Side-chain recognition between a minibinder and a winged helix-turn-helix protein

The target, a winged helix-turn-helix domain-containing protein from Catenulispora pinistramenti (possibly a single domain of it): MSLESSNDPRPPAGQRWLVLDDPTVIRAVAHPIRLDLMELMGREGRLTTADAARELGISHGLASHHLRQLAKYGFVEPVEGKDNRERPWRLVFTSQRIQGTDADADLADAADVYERIAAERAVARFIDWQRRRGGWS

The starting 80-residue minibinder: QSSRIKRMKSQLKKLIKSLKHILRNQPLNPEEIEKIKKLIKFLKKIIDDIDDDDDDDDGDIIFFNAFDIIIAFDKILSQQ

In silico complex, binder last:
């Protein structure tokens, strides 16, 4: 899968689109822990493996495994850390686009599953926000 | 219009319905009401954009991605 756009519509200024056109990659990223990691990085900007493990309540090794898989598929990259003890990770993109699904049933099926899971997680986002603000509810 | 686009719109409409259910059936404070209405408005905008793009005849279809929706929700919820 190429992360470089060649014939894609141009994103708005200041945005980088990741084009998803491989059903294997889409299914791989739909993993609960990988979605948790990407959402956390979307909120925090940068995230070390240790921070990810702590925030998600998983082992450092499990967090590292999933971050490396996300990097392998082009979703995250390591960046320079301040003290260079553990390099943080960040998302490669500001948004994702799934492309070319009408003629490819396998791609369309993978996209449907991914989008359904993400929609369910979006509702949960509001509920999580309520709980974090909890002093008023 | 492809069956994929129809399923995407159906997912967005289900999401809107879920948020409207919360709005009608939970005791919400004014900030929570404001935020959930902004989320619903954002989702309606996406559906409108899909309807406009659905009439394009260029052969390359770019679908919305629900992950972008999750990130947008975080931004809307975190605004003061």
């Amino acid at each position: 899968m190429s992360l470089e756009s060649s014939n894609d519509p141009r994103p708005p200024a200041g945005q980088r689109w990741l084009v998803l056109d491989d059903p294997t990659v889409i299914r791989a990223v739909a993993h609960p822990i990988r979605l948790d990691l990407m959402e956390l990085m979307g909120r925090e900007g940068r995230l070390t493996t240790a921070d990810a493990a702590r925030e998600l309540g998983i082992s450092h090794g499990l967090a590292s495994h999933h971050l490396r898989q996300l990097a392998k598929y082009g979703f995250v990259e390591p960046v320079e850390g301040k003290d260079n003890r553990e390099r943080p990770w960040r998302l490669v993109f500001t948004s994702q686009r799934i492309q070319g699904t009408d003629a490819d049933a396998d791609l369309a099926d993978a996209a449907d599953v991914y989008e359904r899971i993400a929609a369910e997680r979006a509702v949960a986002r509001f509920i999580d926000w309520q709980r974090r603000r909890g002093g008023w509810s | 219009q492809s069956s994929r686009i129809k399923r995407m719109k159906s997912q967005l409409k289900k999401l809107i319905k879920s948020l409207k259910h919360i709005l009608r059936n939970q005791p919400l404070n004014p900030e929570e009401i404001e935020k959930i209405k902004k989320l619903i408005k954002f989702l309606k905008k996406i559906i409108d954009d899909i309807d406009d793009d659905d009439d394009d005849d260029d052969g390359d279809i770019i679908f919305f991605n629900a992950f972008d929706i999750i990130i947008a929700f975080d931004k809307i919820l975190s605004q003061q």

The site combined three parts of the target: a long helix running from about Ala108 to Arg133, a strand from Ser95 to Gln99 with its adjoining loops, and a helical patch from Leu35 to Arg43. The binder met them with three helices and the loop preceding its third. All structures and binding outcomes described here were computed, and none was measured. At each step, a script mutated the best binder so far, called the baseline.

Step 1. E31K+F63I was predicted to be detrimental. In the binder's second helix, Glu31 had lain against target Trp129 and formed a salt bridge with target Arg133, whereas Lys31 held no steady contact. In the loop, Ile63 packed against target Arg97, which Phe63 had only grazed. Reversing a charge beside an arginine was a plausible cost, although neither mutation was tested alone. Both were discarded.

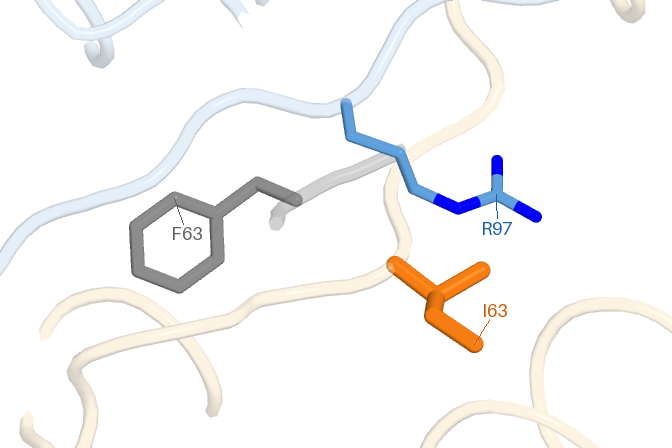
F63I beside target Arg97, with the old binder overlaid on the new pose; in the close-ups, old side chains are gray, new ones orange and target residues blue. Throughout, dashed lines are the polar contacts of just the one model drawn; the text follows the consensus of the predictions, so the two can differ.

Step 2. With I61F+D68L, modelled binding was severely impaired. Binder Ile61 had made a main-chain hydrogen bond with target Gly100. Asp68, in the third helix, had engaged the target strand by packing on Ser95, hydrogen-bonding to the Gln96 backbone and pairing with Arg97. The variant could not be placed reliably and was dropped. Leucine can supply neither of those polar side-chain interactions, though Phe61 may also have contributed.

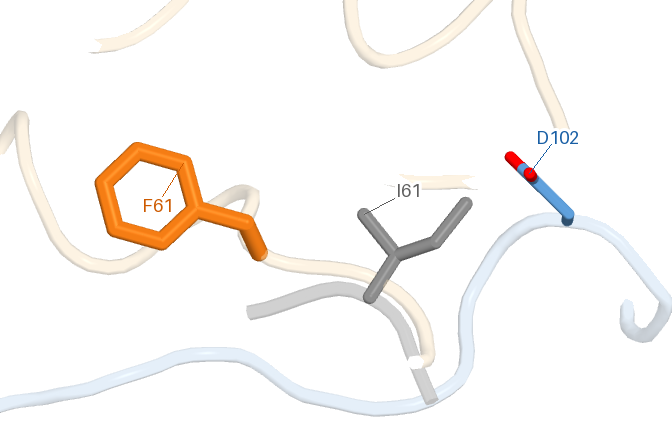
I61F near target Asp102, with the variant overlaid on the earlier pose.

Step 3. The F64L variant was expected to lose much of its affinity. Phe64, in the binder loop, had only brushed target Arg97 and Glu115, yet its replacement left no dependable pose. Such faint contacts did not explain the loss, and the baseline stood.

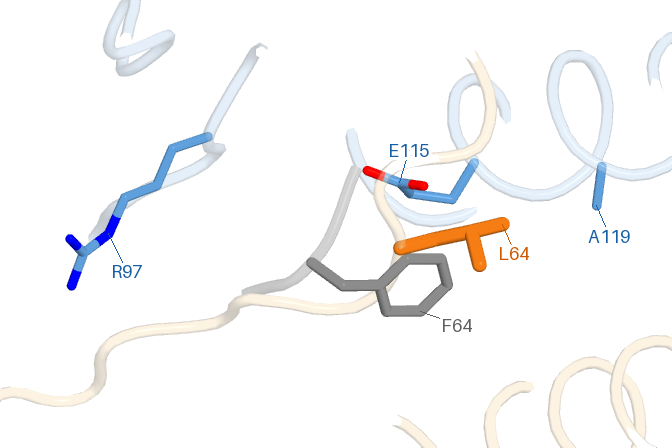
F64L with target Arg97, Glu115 and Ala119.

Step 4. F64P+I71L was judged beneficial in the model and became the baseline. Pro64 merely skimmed target Arg97, while the third-helix change traded slight contact with target Glu39 and Gly42 for slight contact with Gly42 and Thr94. Elsewhere, binder Arg4 and Ile5 settled against target Gly100, and binder Ser2 lost its hydrogen bond to target Asp102. Proline restricts the backbone and may have favored a useful loop shape, but its effect could not be separated from that of Leu71.

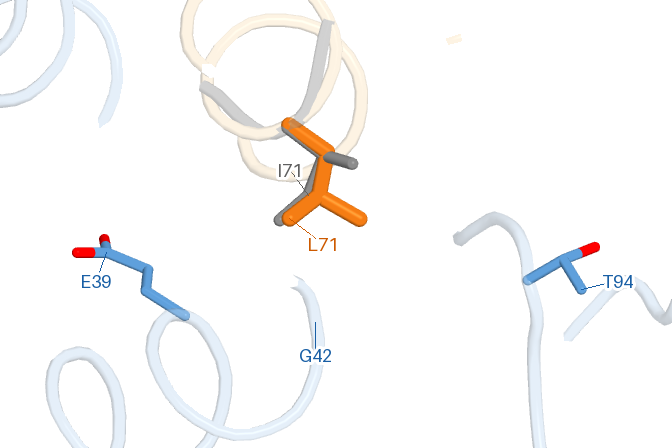
I71L with target Glu39, Gly42 and Thr94.

Step 5. D60N left predicted binding essentially unchanged. Asp60 of the binder loop had been in marginal contact with target Gln99 and Thr101, and Asn60 just reached Gln99. The charge at this peripheral position appeared to matter little, and the mutation was not retained.

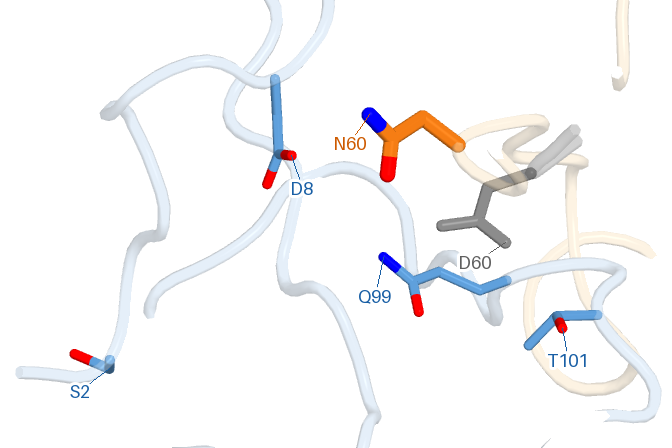
D60N with target Ser2, Asp8, Gln99 and Thr101.

Step 6. The D56L+P64S variant was predicted to bind far more weakly. Binder Asp56 had no lasting target contact and Pro64 almost none, but the variant had no credible placement and was set aside. Together with step 3, this suggested that position 64 acted through loop conformation, although a hydrophobic leucine within the loop's acidic run could also have been responsible.

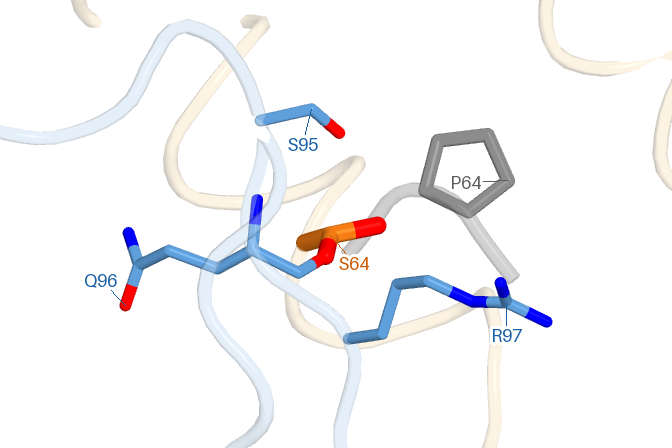
P64S beside target Ser95, Gln96 and Arg97.

Step 7. Q11L+L15A+L77A was strongly detrimental by computation. All three binder positions had faced the target's long helix. From the first helix, Gln11 had packed on Arg116 and hydrogen-bonded to its backbone, and Leu15 had rested on Ala119. From the third, Leu77 had covered Arg125, Phe126 and Trp129. No reliable pose remained, perhaps because two alanines removed too much nonpolar surface, and the set was rejected.

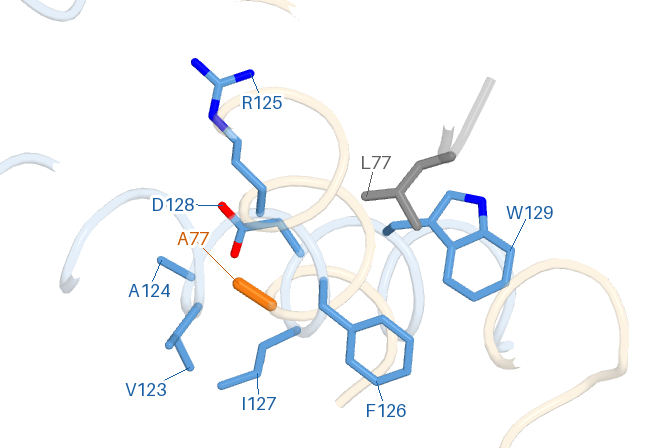
L77A against target residues Val123 to Trp129, with the variant overlaid on the earlier pose.

Step 8. Modelled binding improved with Q11L+N65S, and both were carried forward. Binder Leu11 gave up the glutamine's hydrogen bond but packed across target Glu115, Arg116 and Ala119. In the loop, Asn65 had simply lain against target Gln96 and Ile98. The shorter Ser65 made a main-chain hydrogen bond with target Gln96 and another hydrogen bond to target Glu115, linking strand and helix. Binder Phe63 also gained a main-chain bond with target Ile98, while binder Asp68 lost its salt bridge. The credit could not be divided, but the tolerance of Leu11 pointed toward the alanines in step 7.

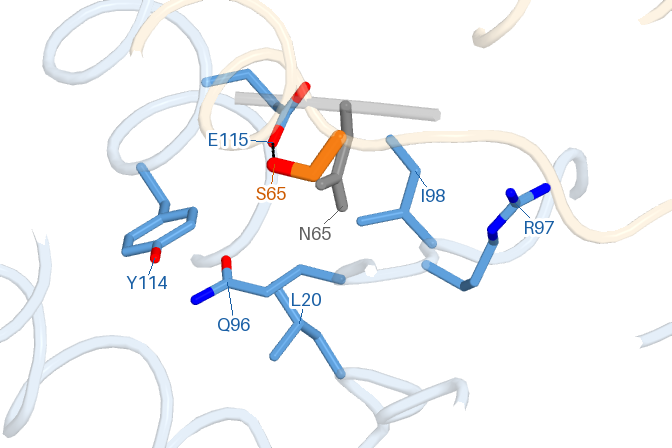
N65S among target Gln96, Arg97, Ile98, Tyr114 and Glu115.

Step 9. The L39A+F63Y variant was expected to keep about the baseline's affinity. Shortening Leu39 in the binder's second helix removed its contact with target Phe126, but binder Leu19 now packed on that ring, possibly in compensation. Tyr63 preserved the main-chain bond with target Ile98 and the packing on Gly100, while losing that on Ile98 and Gln99. Neither mutation was kept.

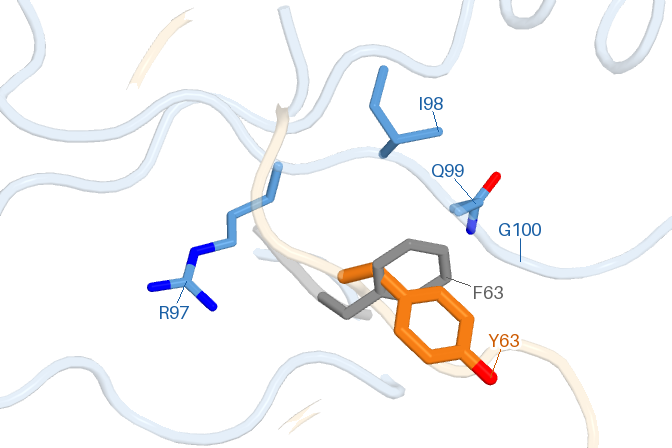
F63Y along target Arg97, Ile98, Gln99 and Gly100.

Step 10. For R4W+L11F, the computed verdict was detrimental. Arg4, early in the binder's first helix, had formed salt bridges with target Asp102 and Asp112 and a hydrogen bond to the backbone of target Ala108. Trp4 offered only packing, on target Ile98, Gly100 and Ala111. Binder Phe11 held none of the leucine's contacts. The acidic patch seemed better served by a cation and position 11 by a smaller side chain, though either change might have dominated. The baseline was retained.

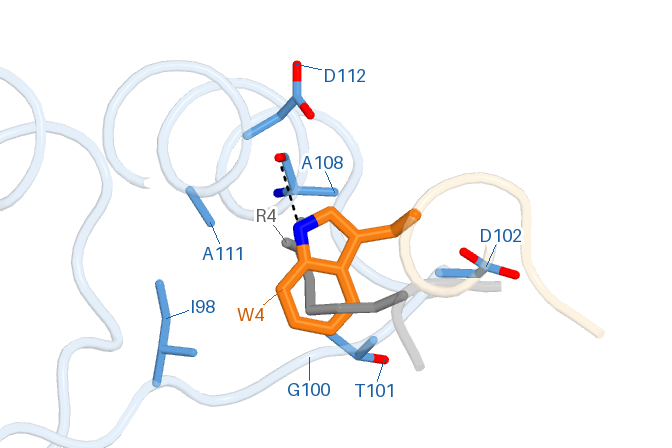
R4W with target Ile98, Gly100, Asp102, Ala108, Ala111 and Asp112.

Step 11. With F63M, predicted binding improved, giving a new baseline. Binder Met63 kept the main-chain bond with target Ile98 and packed on Ile98 and Gly100, though no longer on Gln99. Binder Leu15 gained contact with target Phe126, while binder Arg7 lost a salt bridge to target Asp102 and approached the like-charged Arg116. These mixed changes did not clearly explain the gain; a flexible, unbranched side chain may have fitted more easily beside the strand.

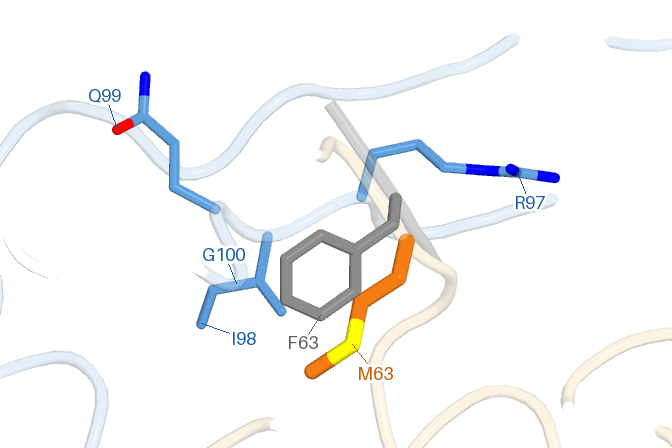
F63M along target Arg97, Ile98, Gln99 and Gly100.

Step 12. The F67M+D74V variant was predicted to lose affinity. Both positions lay in the binder's third helix. Phe67 had nestled among target Leu35, Met38, Glu39, Phe93 and Gln96, of which Met67 reached only Gln96. Val74 still touched target Arg43 but lacked the aspartate's salt bridges to Arg43 and Arg125. Poorer pocket filling and lost charge pairing were both reasonable causes, and the pair was discarded.

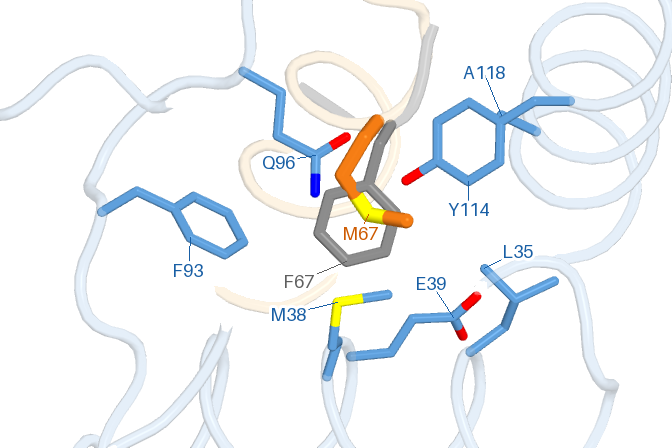
F67M among target Leu35, Met38, Glu39, Phe93, Gln96, Tyr114 and Ala118.

Step 13. M63E+F73I+S78F was computed to be beneficial, and all three entered the baseline. Binder Glu63 retained the main-chain bond with target Ile98 and exchanged the methionine's packing for a hydrogen bond to target Thr101. In the third helix, Ile73 touched target Arg125 and Phe126, as Phe73 had. Phe78 packed on target Arg125 and Trp129, where Ser78 had made no steady contact. An aromatic ring suits both an arginine and a tryptophan, but no single mutation could be credited.

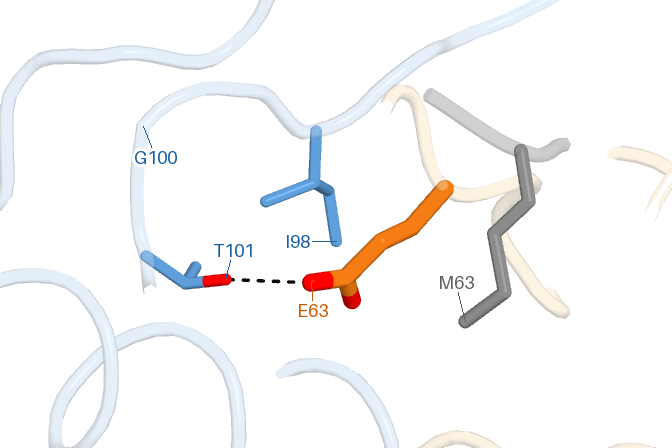
M63E with target Ile98, Gly100 and Thr101.

Step 14. With D74V alone, modelled binding was greatly impaired. Binder Asp74 had bridged target Arg43 and Arg125, which belonged to different helices, and without it no trustworthy pose emerged. Valine cannot balance those charges and is also a poor helix former. This implicated position 74 in step 12, although the loss there, on an earlier baseline, had been smaller. Asp74 stayed.

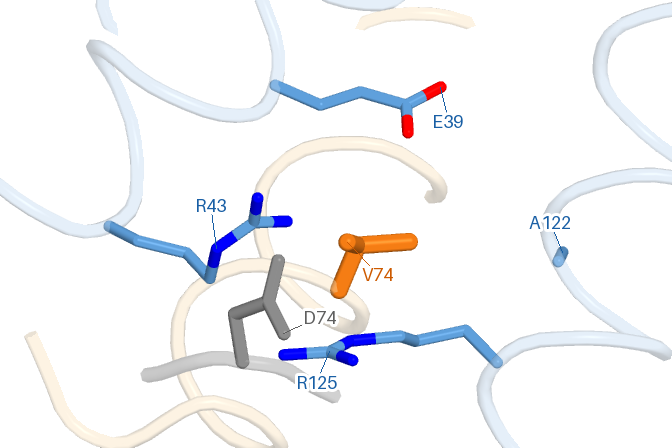
D74V near target Glu39, Arg43, Ala122 and Arg125, with the variant overlaid on the earlier pose.

Step 15. The I61A+I62E variant was expected to bind about as well as the baseline. In the binder loop, Ile61 had packed on target Asp102, whereas Ala61 only grazed target Ile98 and Gln99. Glu62 kept the isoleucine's contacts with target Arg97 and Gln99 but not Pro9. Nonpolar bulk appeared dispensable here, and the pair was not adopted.

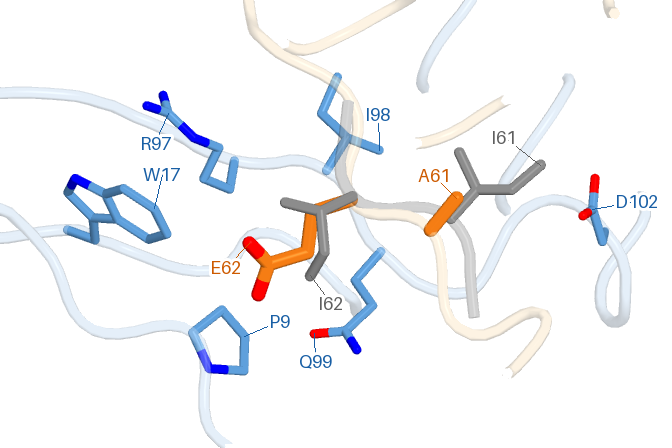
I61A and I62E with target Pro9, Trp17, Arg97, Ile98, Gln99 and Asp102.

Step 16. S18I+F78Q was predicted to be highly detrimental. The binder shifted on the target: position 18, in its first helix, moved from target Phe126 to Glu115 and Ala119. Gln78 lost the ring's packing on target Arg125 and Trp129 and only brushed Arg43, and binder Arg4 lost its hydrogen bonds to target Thr101 and Ala108. Added bulk beside Phe126, removal of the ring, or both may have displaced the binder. Neither mutation was kept.

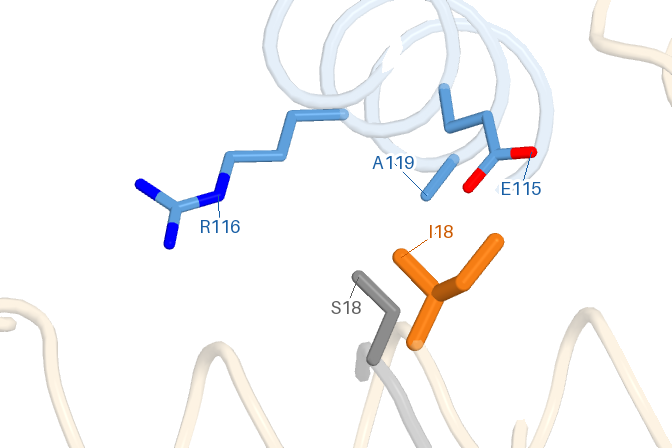
S18I with target Glu115, Arg116 and Ala119, with the old binder overlaid on the new pose.

The best design was that of step 13, which differed from the start by Q11L+F63E+F64P+N65S+I71L+F73I+S78F. It had a confidently modelled interface and was predicted to bind far better than the starting binder.

Its sequence: QSSRIKRMKSLLKKLIKSLKHILRNQPLNPEEIEKIKKLIKFLKKIIDDIDDDDDDDDGDIIEPSAFDIILAIDKILFQQ

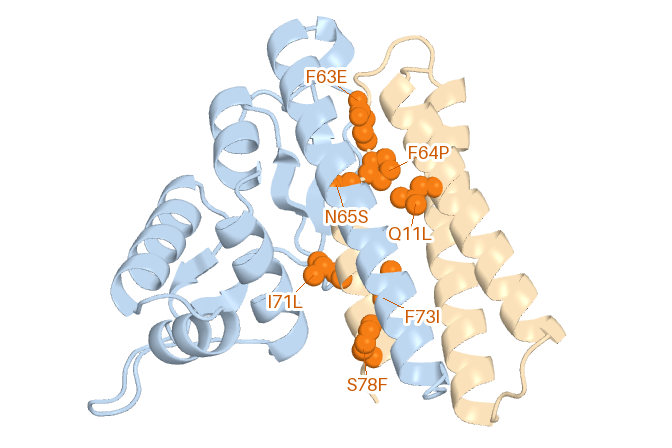
The final complex, with the target in pale blue, the binder in pale orange and side chains that differed from the start as orange spheres.

For this target, the predictions favored nonpolar coverage of the long helix, flanked by complementary charges. Binder Leu11 lay on target Ala119, while Leu15, Leu19, Ile73, Leu77 and Phe78 gathered around target Arg125, Phe126 and Trp129. Binder Phe67 filled the pocket by target Met38 and Phe93. The best-supported charge was binder Asp74, between target Arg43 and Arg125. Evidence from combined mutations also favored Arg4 facing target Asp112 and Asp68 facing target Arg97.

Along the target strand, the predictions favored a binder loop able to hydrogen-bond, with methionine or glutamate at 63, proline at 64 and serine at 65. Binder positions 39 and 60 to 62 appeared more forgiving. The changes most clearly to avoid were valine at 74 and leucine at 64. Less certainly, since they were tested only in combination, the predictions also disfavored aromatics at 4 and 11, alanine at 15 and 77, isoleucine at 18, lysine at 31, serine at 64, leucine at 68, and loss of the rings at 67 and 78.